# Reading a methyltransferase interface through substitutions in a minibinder

The target is a bacterial trans-aconitate 2-methyltransferase: MTWNPTHTLKFAGPRLQPGLDLITRLPDIEARRIVDLGCGTGALAAQLAERWPRATVTGLDRDRNALREARATHPDLEWAEGDIADWAPAEPVDLIFSNAALQWVEGHDALVPRLLSFLAPGGVLAVQMPRNHDAPSHVLMRALASEAPWAGRIPLRRPPVGTPAAYYDLLAPRTEALDIWETEYLHVLKGDNPVLHWVRGTALLPVMAALSGPELDAFIASYSARLAQAYPPQPDGSTLFPFRRLLLLARVGA

The starting binder has 84 residues: GRRFSREELAKLYRLFIGALGVLQEKHNITLTPEEIQELYEEYIERVNEALEDGDVDIYDAIRILLKVLSRAFGDEEFLDAFNQ

A model of the two together, with the target as the first chain:
């Protein structure tokens, strides 16, 4: 097998960094019950358990294969299969942690207050989510999809992630302390038209599902031209691609 | 549950191969035919599970695809980049 996780991780270096950045900002609370909502294979849940060794750390995820790996790798932690939208704990929780998961769940106006209601006195909700739907790469794609001859044929959606101000309005009346910020991770891309290359396997997939043949080729050509204007190379030939993530820490009263 | 039409299966496969190709290039990894088959089977199984819970539109199928591939390559950013 040519797949080597150590070699692969040069592009995946940022993959845990936002979650680790969130963990470093967590207050020093006495946590006995911790839940990682959308825990994946458990890497960040394990970090939480290391920091709070007397806590019971539970990871929740819908992905049975990810949980199988989590159980094998971290057998001393608790793992539960479940949907974040339906989740409720048996007892109040001291820390609800969620990294790169809530962007998949609808209805944050109801979800976020409900998660706060599960916190024990003095408990903390900590969330990180990507927030790139307003980046030029995504805005230009939606704009082009709205033009002839493609108009009406490429249904592009926005994620259910709100603005920092929206989360302030939702959280501030219900919390004693609230910290909301964004981190912009700057990717340095190489090669010809590297932003196009970057989005082809991800954000561009709905376009590729809706279009084919010469029509897809025409869309890609037009989109490539707009990307080149929005992301011009630096003097050294590199293309800079910012990737924005929203982070929040909310603590309820004691 | 629901069975996929031939046309639907072909579309799912085209999306799978397209996204896999990008990830293999991004990570400089070449999966074996056996590994590719295992991932594709996992992808289809997850789509079938979702169909038992309700309708699966193209966005749901893409979301499932990206989750399967991002975990296989250890690349959360790949999944996060879809965030539309």
């Amino acid at each position: 097998m040519t797949w080597n996780p150590t070699h692969t991780l040069k592009f995946a270096g940022p993959r845990l960094q936002p979650g680790l950045d969130l963990i470093t900002r967590l207050p020093d609370i006495e946590a006995r019950r911790i839940v990682d909502l959308g825990c994946g294979t458990g890497a960040l849940a394990a970090q939480l358990a290391e920091r709070w060794p007397r806590a019971t750390v539970t990871g929740l995820d819908r992905d049975r294969n990810a949980l199988r790996e989590a159980r094998a790798t971290h057998p001393d932690l608790e793992w539960a299969e479940g949907d974040i939208a339906d989740w409720a704990p048996a007892e109040p929780v001291d820390l609800i942690f969620s990294n790169a998961a809530l962007q998949w769940v609808e209805g944050h106006d109801a979800l976020v207050p409900r998660l706060l209601s599960f916190l024990a006195p003095g408990g903390v909700l900590a969330v990180q989510m990507p927030r790139n739907h307003d980046a030029p790469s995504h805005v230009l794609m939606r704009a082009l999809a709205s033009e002839a001859p493609w108009a009406g044929r490429i249904p592009l959606r926005r994620p259910p992630v709100g603005t920092p101000a929206a989360y302030y309005d939702l959280l501030a009346p219900r919390t004693e302390a609230l910290d909301i910020w964004e981190t912009e991770y700057l990717h340095v891309l190489k090669g010809d038209n590297p932003v196009l290359h970057w989005v082809r396997g991800t954000a561009l997939l709905p376009v590729m599902a809706a279009l084919s043949g010469p029509e897809l080729d025409a869309f890609i050509a037009s989109y490539s031209a707009r990307l080149a204007q929005a992301y011009p190379p630096q003097p050294d030939g590199s293309t800079l691609f910012p990737f924005r993530r929203l982070l929040l820490l909310a603590r309820v009263g004691a | 549950g629901r069975r996929f039409s031939r046309e639907e299966l072909a579309k799912l496969y085209r999306l799978f191969i397209g996204a896999l190709g990008v990830l293999q290039e991004k990570h400089n990894i070449t999966l074996t035919p056996e590994e590719i088959q295992e991932l594709y089977e996992e992808y289809i199984e997850r789509v079938n599970e979702a169909l038992e819970d309700g309708d699966v539109d193209i966005y749901d199928a893409i979301r499932i695809l990206l989750k399967v591939l991002s975990r296989a390559f250890g690349d959360e950013e790949f999944l996060d980049a879809f965030n539309q």

The binder meets the site mainly through helices 1, 3 and 4. They cover a largely nonpolar stretch of the target from W198 to A209, along with target W104, while binder side chains pair with the target's charged D63, R157 and R245. Structures and effects alike are computed, not measured: each outcome comes from comparing how a structure predictor rates two interfaces.

Every substitution is in the binder, and each mutant is made from and compared with the incumbent, the best design so far.

## 1. What do K26H, E42Q and Q84L do together?

Predicted binding is about the same, so the starting design stays. H26 in helix 1 reaches target W198, and Q42 in helix 2 hydrogen-bonds to the backbone of target H7. At the binder's tail, leucine keeps glutamine's contact with target H138 and adds M141, L156 and A203. Extra contacts need not make a better design.

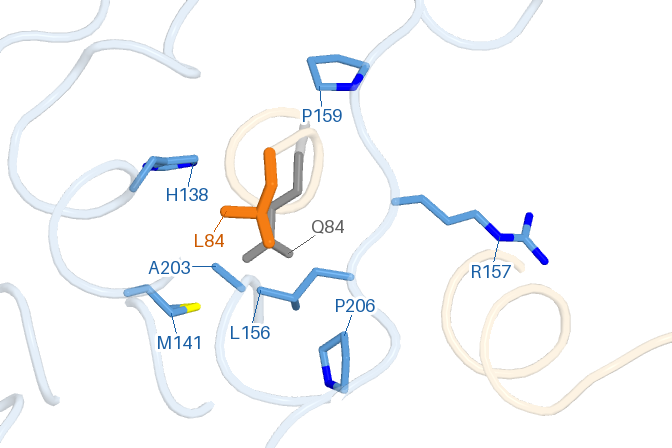
Q84L near target H138, M141, L156 and A203, with the old side chain gray, the new one orange and target residues blue. Each close-up shows one of several predicted models, with close polar atoms joined by dashes; only those that persist from model to model count as bonds in the text.

## 2. How does a mutant with T30E, L31A, A81S and Q84N fare?

It leaves predicted binding essentially unchanged and is set aside. In helix 4, S81 adds a hydrogen bond to target W198 but loses alanine's packing against T202 and F243. N84 leaves target H138 to pair its backbone with N132 and H133. Loop residue A31 touches target W3, while E30 finds no partner.

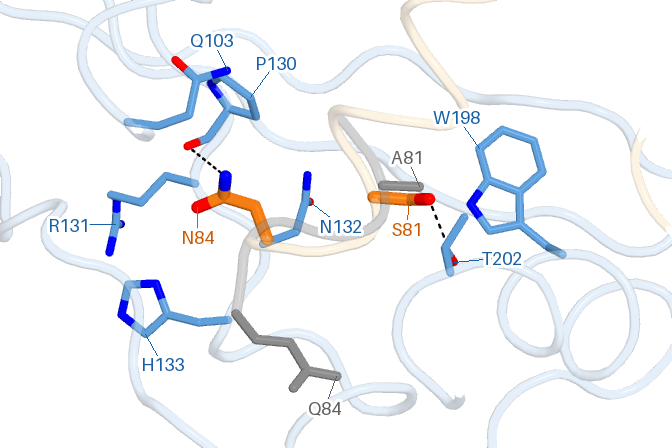
Q84N and A81S near target N132, H133 and W198, with the old binder laid onto the new pose.

## 3. What follows from I58F, D75G and L79N?

Predicted binding is far weaker, and the mutant is dropped. The complex cannot be modelled reliably, so only the old contacts offer clues. I58 in helix 3 rests on target A209, where a ring may not fit. L79 in helix 4 lies against target W104, which probably suits leucine better than polar asparagine. Glycine may also loosen the loop at 75.

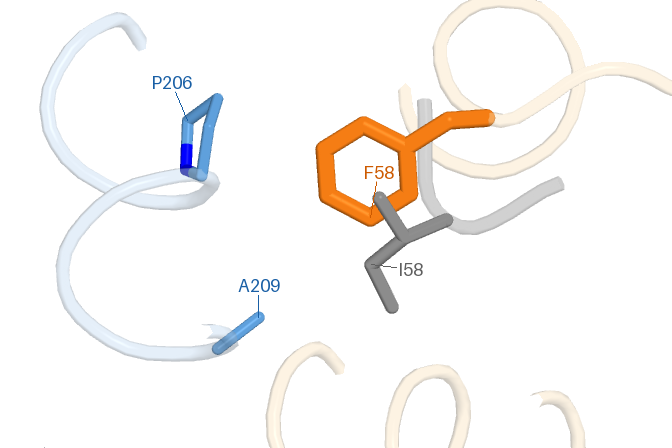
I58F beside target P206 and A209.

## 4. Where do E25S, K26E, E76T and F82I lead?

Predicted binding holds level, and the incumbent stays. S25 mostly withdraws from target H197, while E26 hydrogen-bonds to W198. Position 76 remains peripheral. In helix 4, I82 gives up phenylalanine's contact with target W104 but keeps T202 and P206 and adds A203, suggesting that another hydrophobic shape can serve here.

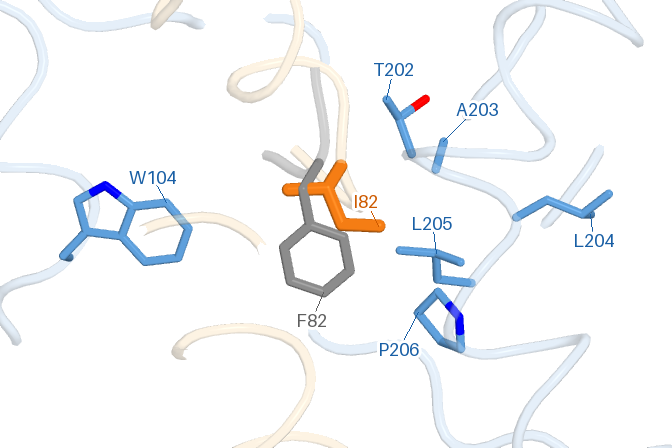
F82I among target W104, T202, A203 and P206.

## 5. What happens with E76Q, A81S and N83A?

These helix 4 substitutions are predicted to boost binding, and all three enter the incumbent. Q76 packs against target A100, whereas glutamate only grazed R15 and L16. S81 hydrogen-bonds to target W198, this time retaining T202. Position 83 has little contact before or after. A81S also appeared in the neutral second mutant, so it cannot simply take the credit.

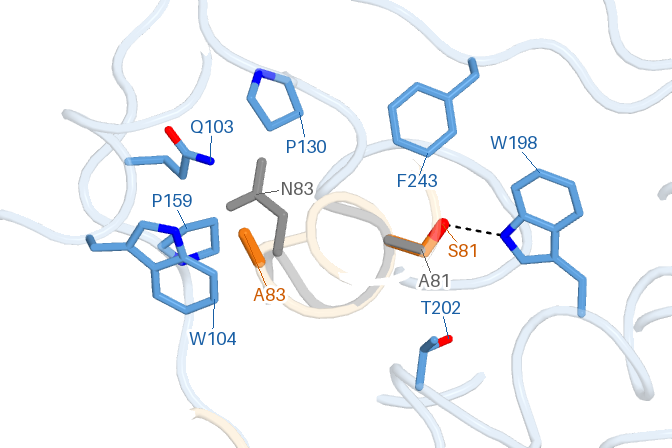
A81S and N83A near target P159, W198 and T202.

## 6. What does L9I do alone?

It makes no appreciable difference to predicted binding and is not kept. Neither side chain at this helix 1 position makes lasting contact with the target, and the two are chemically much alike.

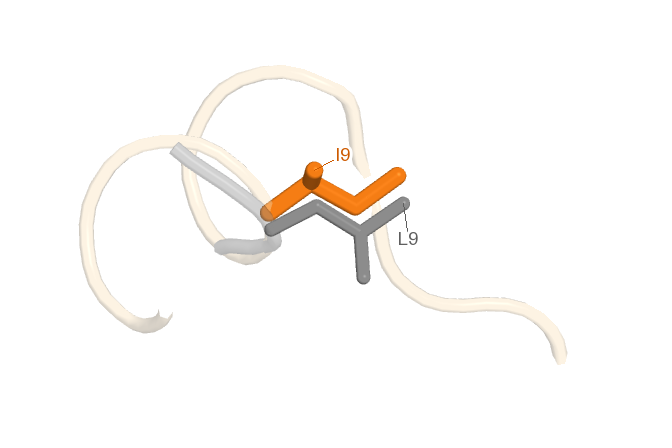
L9I, with no target residue close enough to be drawn.

## 7. What comes of reversing a charge with R46E?

Predicted binding is stronger, and E46 is carried forward. In helix 2, arginine forms a salt bridge with target D63 and packs against N65. Glutamate hydrogen-bonds to N65 but puts a negative charge near D63. The gain belongs to this substitution alone, yet the contacts do not readily explain it.

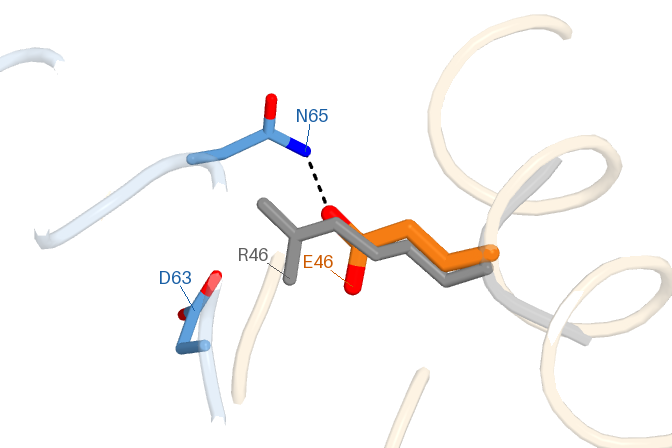
R46E beside target D63 and N65.

## 8. How do E25D, R63E and Q84G compare with the incumbent?

Predicted binding barely moves, so none is adopted. In helix 3, E63 turns a like-charge encounter with target R62 into a salt bridge and still packs on W104. D25 touches target H197 without glutamate's hydrogen bond. G84 leaves target R157 and A203 for backbone bonds with N132 and H133. Gains and losses may cancel.

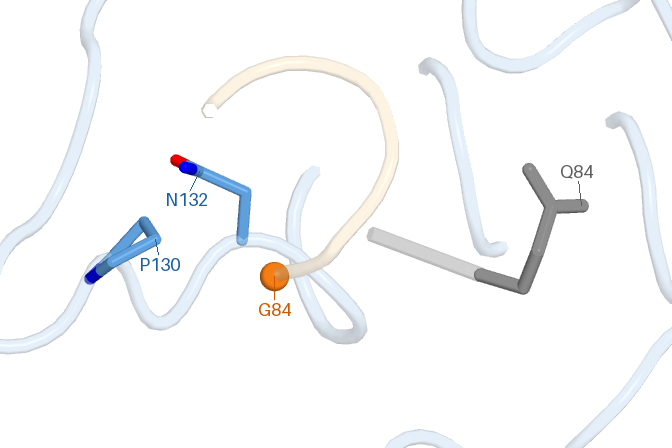
Q84G near target P130 and N132, with the old binder laid onto the new pose.

## 9. What is the effect of L9I, G18S, E25D and E49Q?

The set is predicted to boost binding and becomes the incumbent. In helix 1, serine's hydroxyl bonds to the backbone of target R200, where glycine made no contact. D25 keeps the hydrogen bond to target H197, Q49 replaces a salt bridge to target R64 with a hydrogen bond, and I9 stays clear. G18S is a plausible contributor, though it is never tested alone.

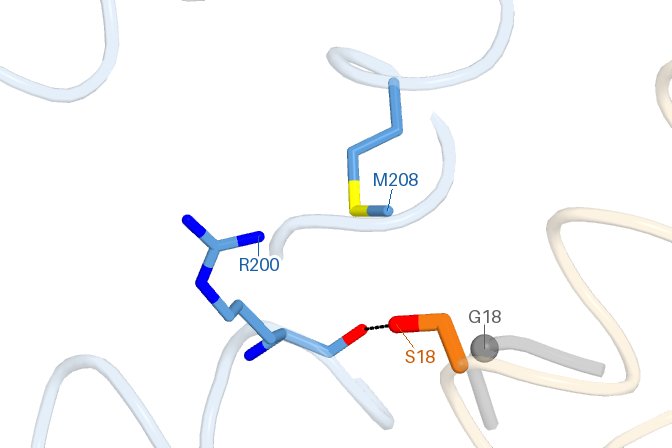
G18S beside target R200 and M208.

## 10. What about R63Y, G74F, D80V and Q84S?

Predicted binding is weaker, and the incumbent stands. In helix 4, V80 packs against target P130 and F243 but cannot replace aspartate's salt bridge to R245. Loop residue F74 gains packing on target L9, G13 and P14 while losing glycine's backbone bond with R15. Y63 stays on target W104, and S84 shifts toward N132 and H133. The lost polar links may outweigh the added packing.

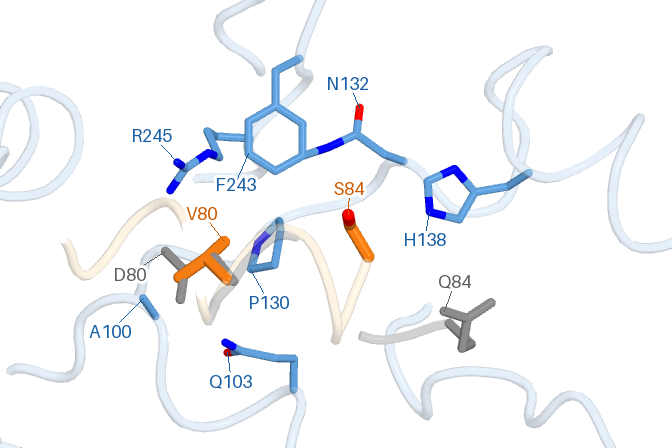
Q84S and D80V near target P130, N132, F243 and R245, with the old binder laid onto the new pose.

## 11. How does the pair A19H and Q84D perform?

It is predicted to diminish binding sharply and is discarded. In helix 1, alanine lies against target G201. Histidine keeps that contact and adds a hydrogen bond to its backbone, but its bulk may push the helices apart: binder V22 loses target W198, and binder L66 loses target L205. D84 also trades target H138, R142 and A203 for N132, so the cause is not isolated.

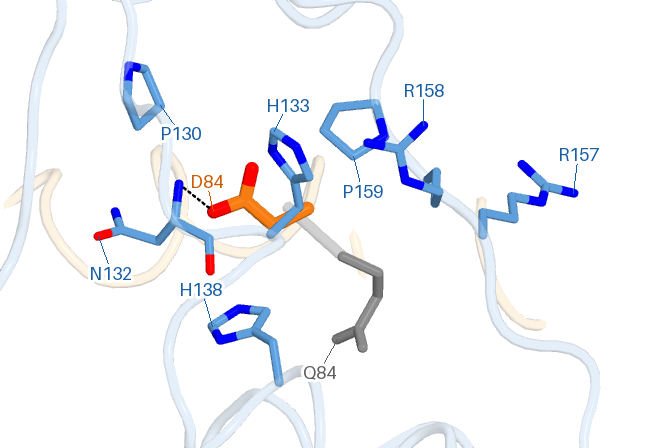
Q84D near target N132, H133 and H138.

## 12. What results from L39E, E46V, D57F and R71Q?

Predicted binding weakens, so these go no further. F57 in the loop loses aspartate's salt bridge to target R157, and Q71 in helix 3 loses arginine's to target D63. V46 gives up the hydrogen bond to target N65. A new bond from E39 to target W3 apparently does not compensate.

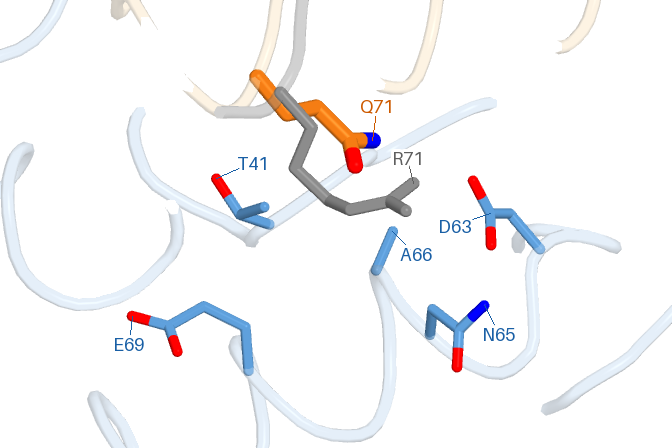
R71Q near target T41, D63, N65 and A66.

## 13. What do V22K, E35D, E77D and S81K bring?

Predicted binding is much weaker, and the incumbent remains. No dependable model of the complex emerges. V22 and S81 both sit against target W198, where long, charged lysines may be hard to accommodate. The shorter aspartates might also fall short of target F11 and H187, which E35 and E77 respectively reach.

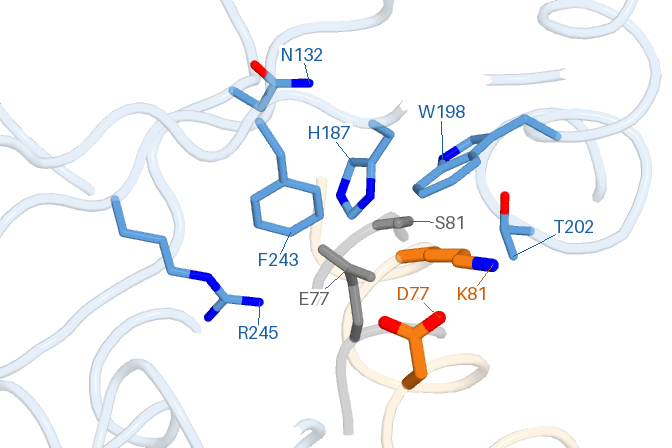
S81K and E77D near target H187, W198, T202 and R245.

## 14. How does the design respond to F73I, F78Y and D80I?

The mutant is predicted to diminish binding and is not retained. I73 moves from target F11 to L9, and Y78 in helix 4 loses phenylalanine's contact with target W198. I80 adds packing but forfeits the salt bridge to target R245. Both mutants with a hydrophobic residue at 80 fare worse, hinting that its charge matters, though both carry other substitutions.

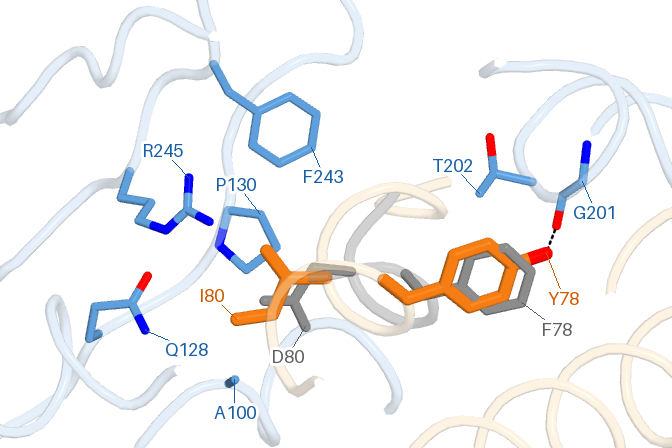
D80I and F78Y near target P130, T202, F243 and R245.

## 15. What does V22P do by itself?

Predicted binding is weaker, so valine stays. Proline still touches target H197 and G201 but loses W198. It also lacks the backbone NH that a helix uses for hydrogen bonding, so it may distort helix 1.

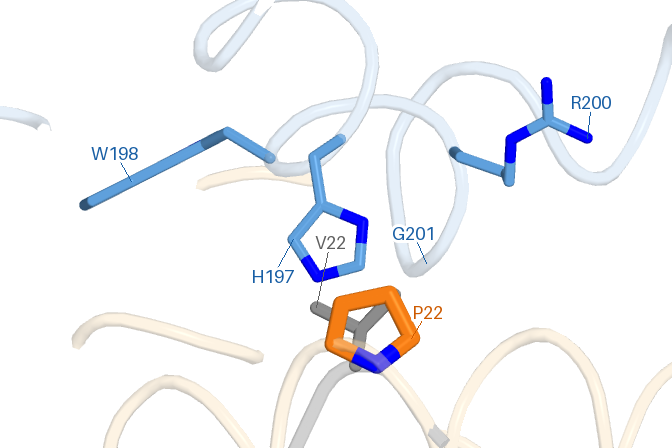
V22P beside target H197, W198 and G201.

## 16. What changes with F78V and Q84G?

Together they are predicted to boost binding, and both join the incumbent. The smaller V78 releases target G201 but keeps W198 and T202, and neighbouring binder E77 now packs on W198. G84 exchanges target H138, R142 and A203 for backbone bonds with N132 and H133. Helix 4 may settle more comfortably, but Q84G was also in the neutral eighth mutant, and neither substitution is tested alone.

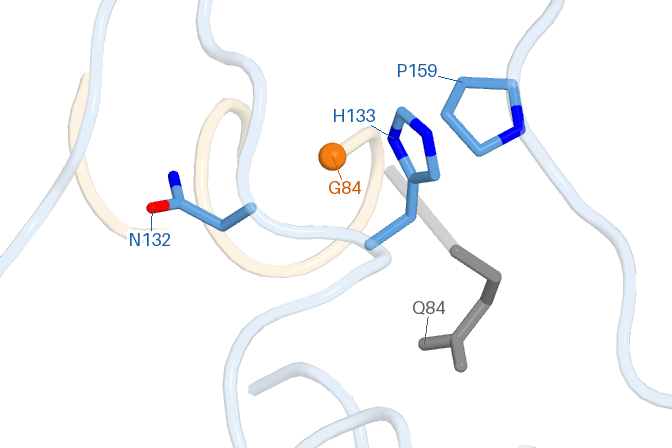
Q84G near target N132 and H133, with the old binder laid onto the new pose.

## 17. What is the outcome of V22I and I62E?

Predicted binding is far weaker, and the pair is rejected. The mutant has no trustworthy modelled placement. I62 in helix 3 lies on target L205 and P206, a nonpolar surface where burying glutamate would be costly. That seems the likelier cause, although isoleucine at 22 could crowd target H197, W198 and G201.

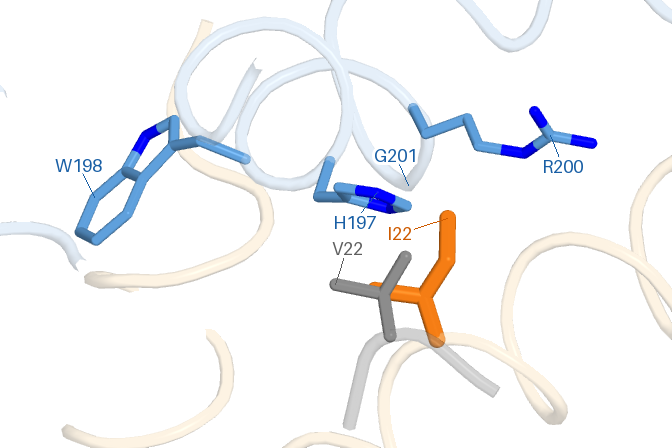
V22I beside target H197, W198 and G201.

## The resulting design

The best design is the sixteenth mutant, carrying L9I, G18S, E25D, R46E, E49Q, E76Q, F78V, A81S, N83A and Q84G: GRRFSREEIAKLYRLFISALGVLQDKHNITLTPEEIQELYEEYIEEVNQALEDGDVDIYDAIRILLKVLSRAFGDQEVLDSFAG

Its interface is modelled with confidence, and its predicted binding is far stronger than the starting design's.

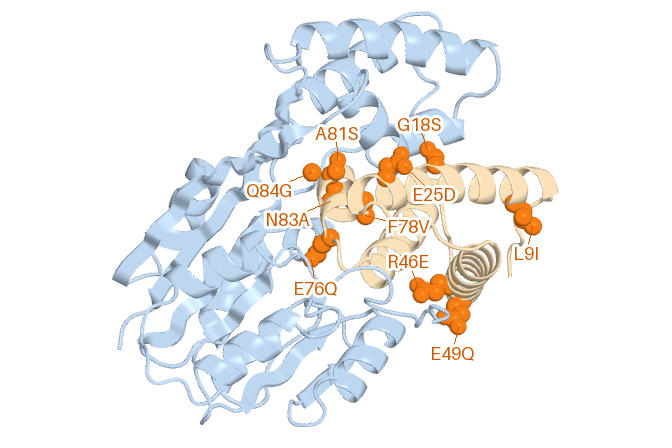
The whole final complex, with the target pale blue, the binder pale orange and side chains that differ from the start as orange spheres.

## What this target wants from a binder

The predictions favor a hydrophobic core on the target's W198 to A209 stretch, supplied by binder L15, V22, I58, I62, L66, V78 and F82, with binder L79 on target W104. Close to target W198 and G201, they favor compact side chains: alanine at binder position 19, valine at 22 and 78, and serine at 81.

Around that core, they favor polar partners. Binder D57, R71 and D80 form salt bridges with target R157, D63 and R245, respectively. Binder S18, D25, E46 and E77 hydrogen-bond to target R200, H197, N65 and H187, and glycines at 74 and 84 bond through their backbones.

They disfavor proline at 22, charged or polar residues in the hydrophobic core, bulk at 19, 58 or 81, and giving up those three salt bridges. Only R46E and V22P shift predicted binding in single-substitution mutants, so the other preferences are inferences from contacts and combined changes.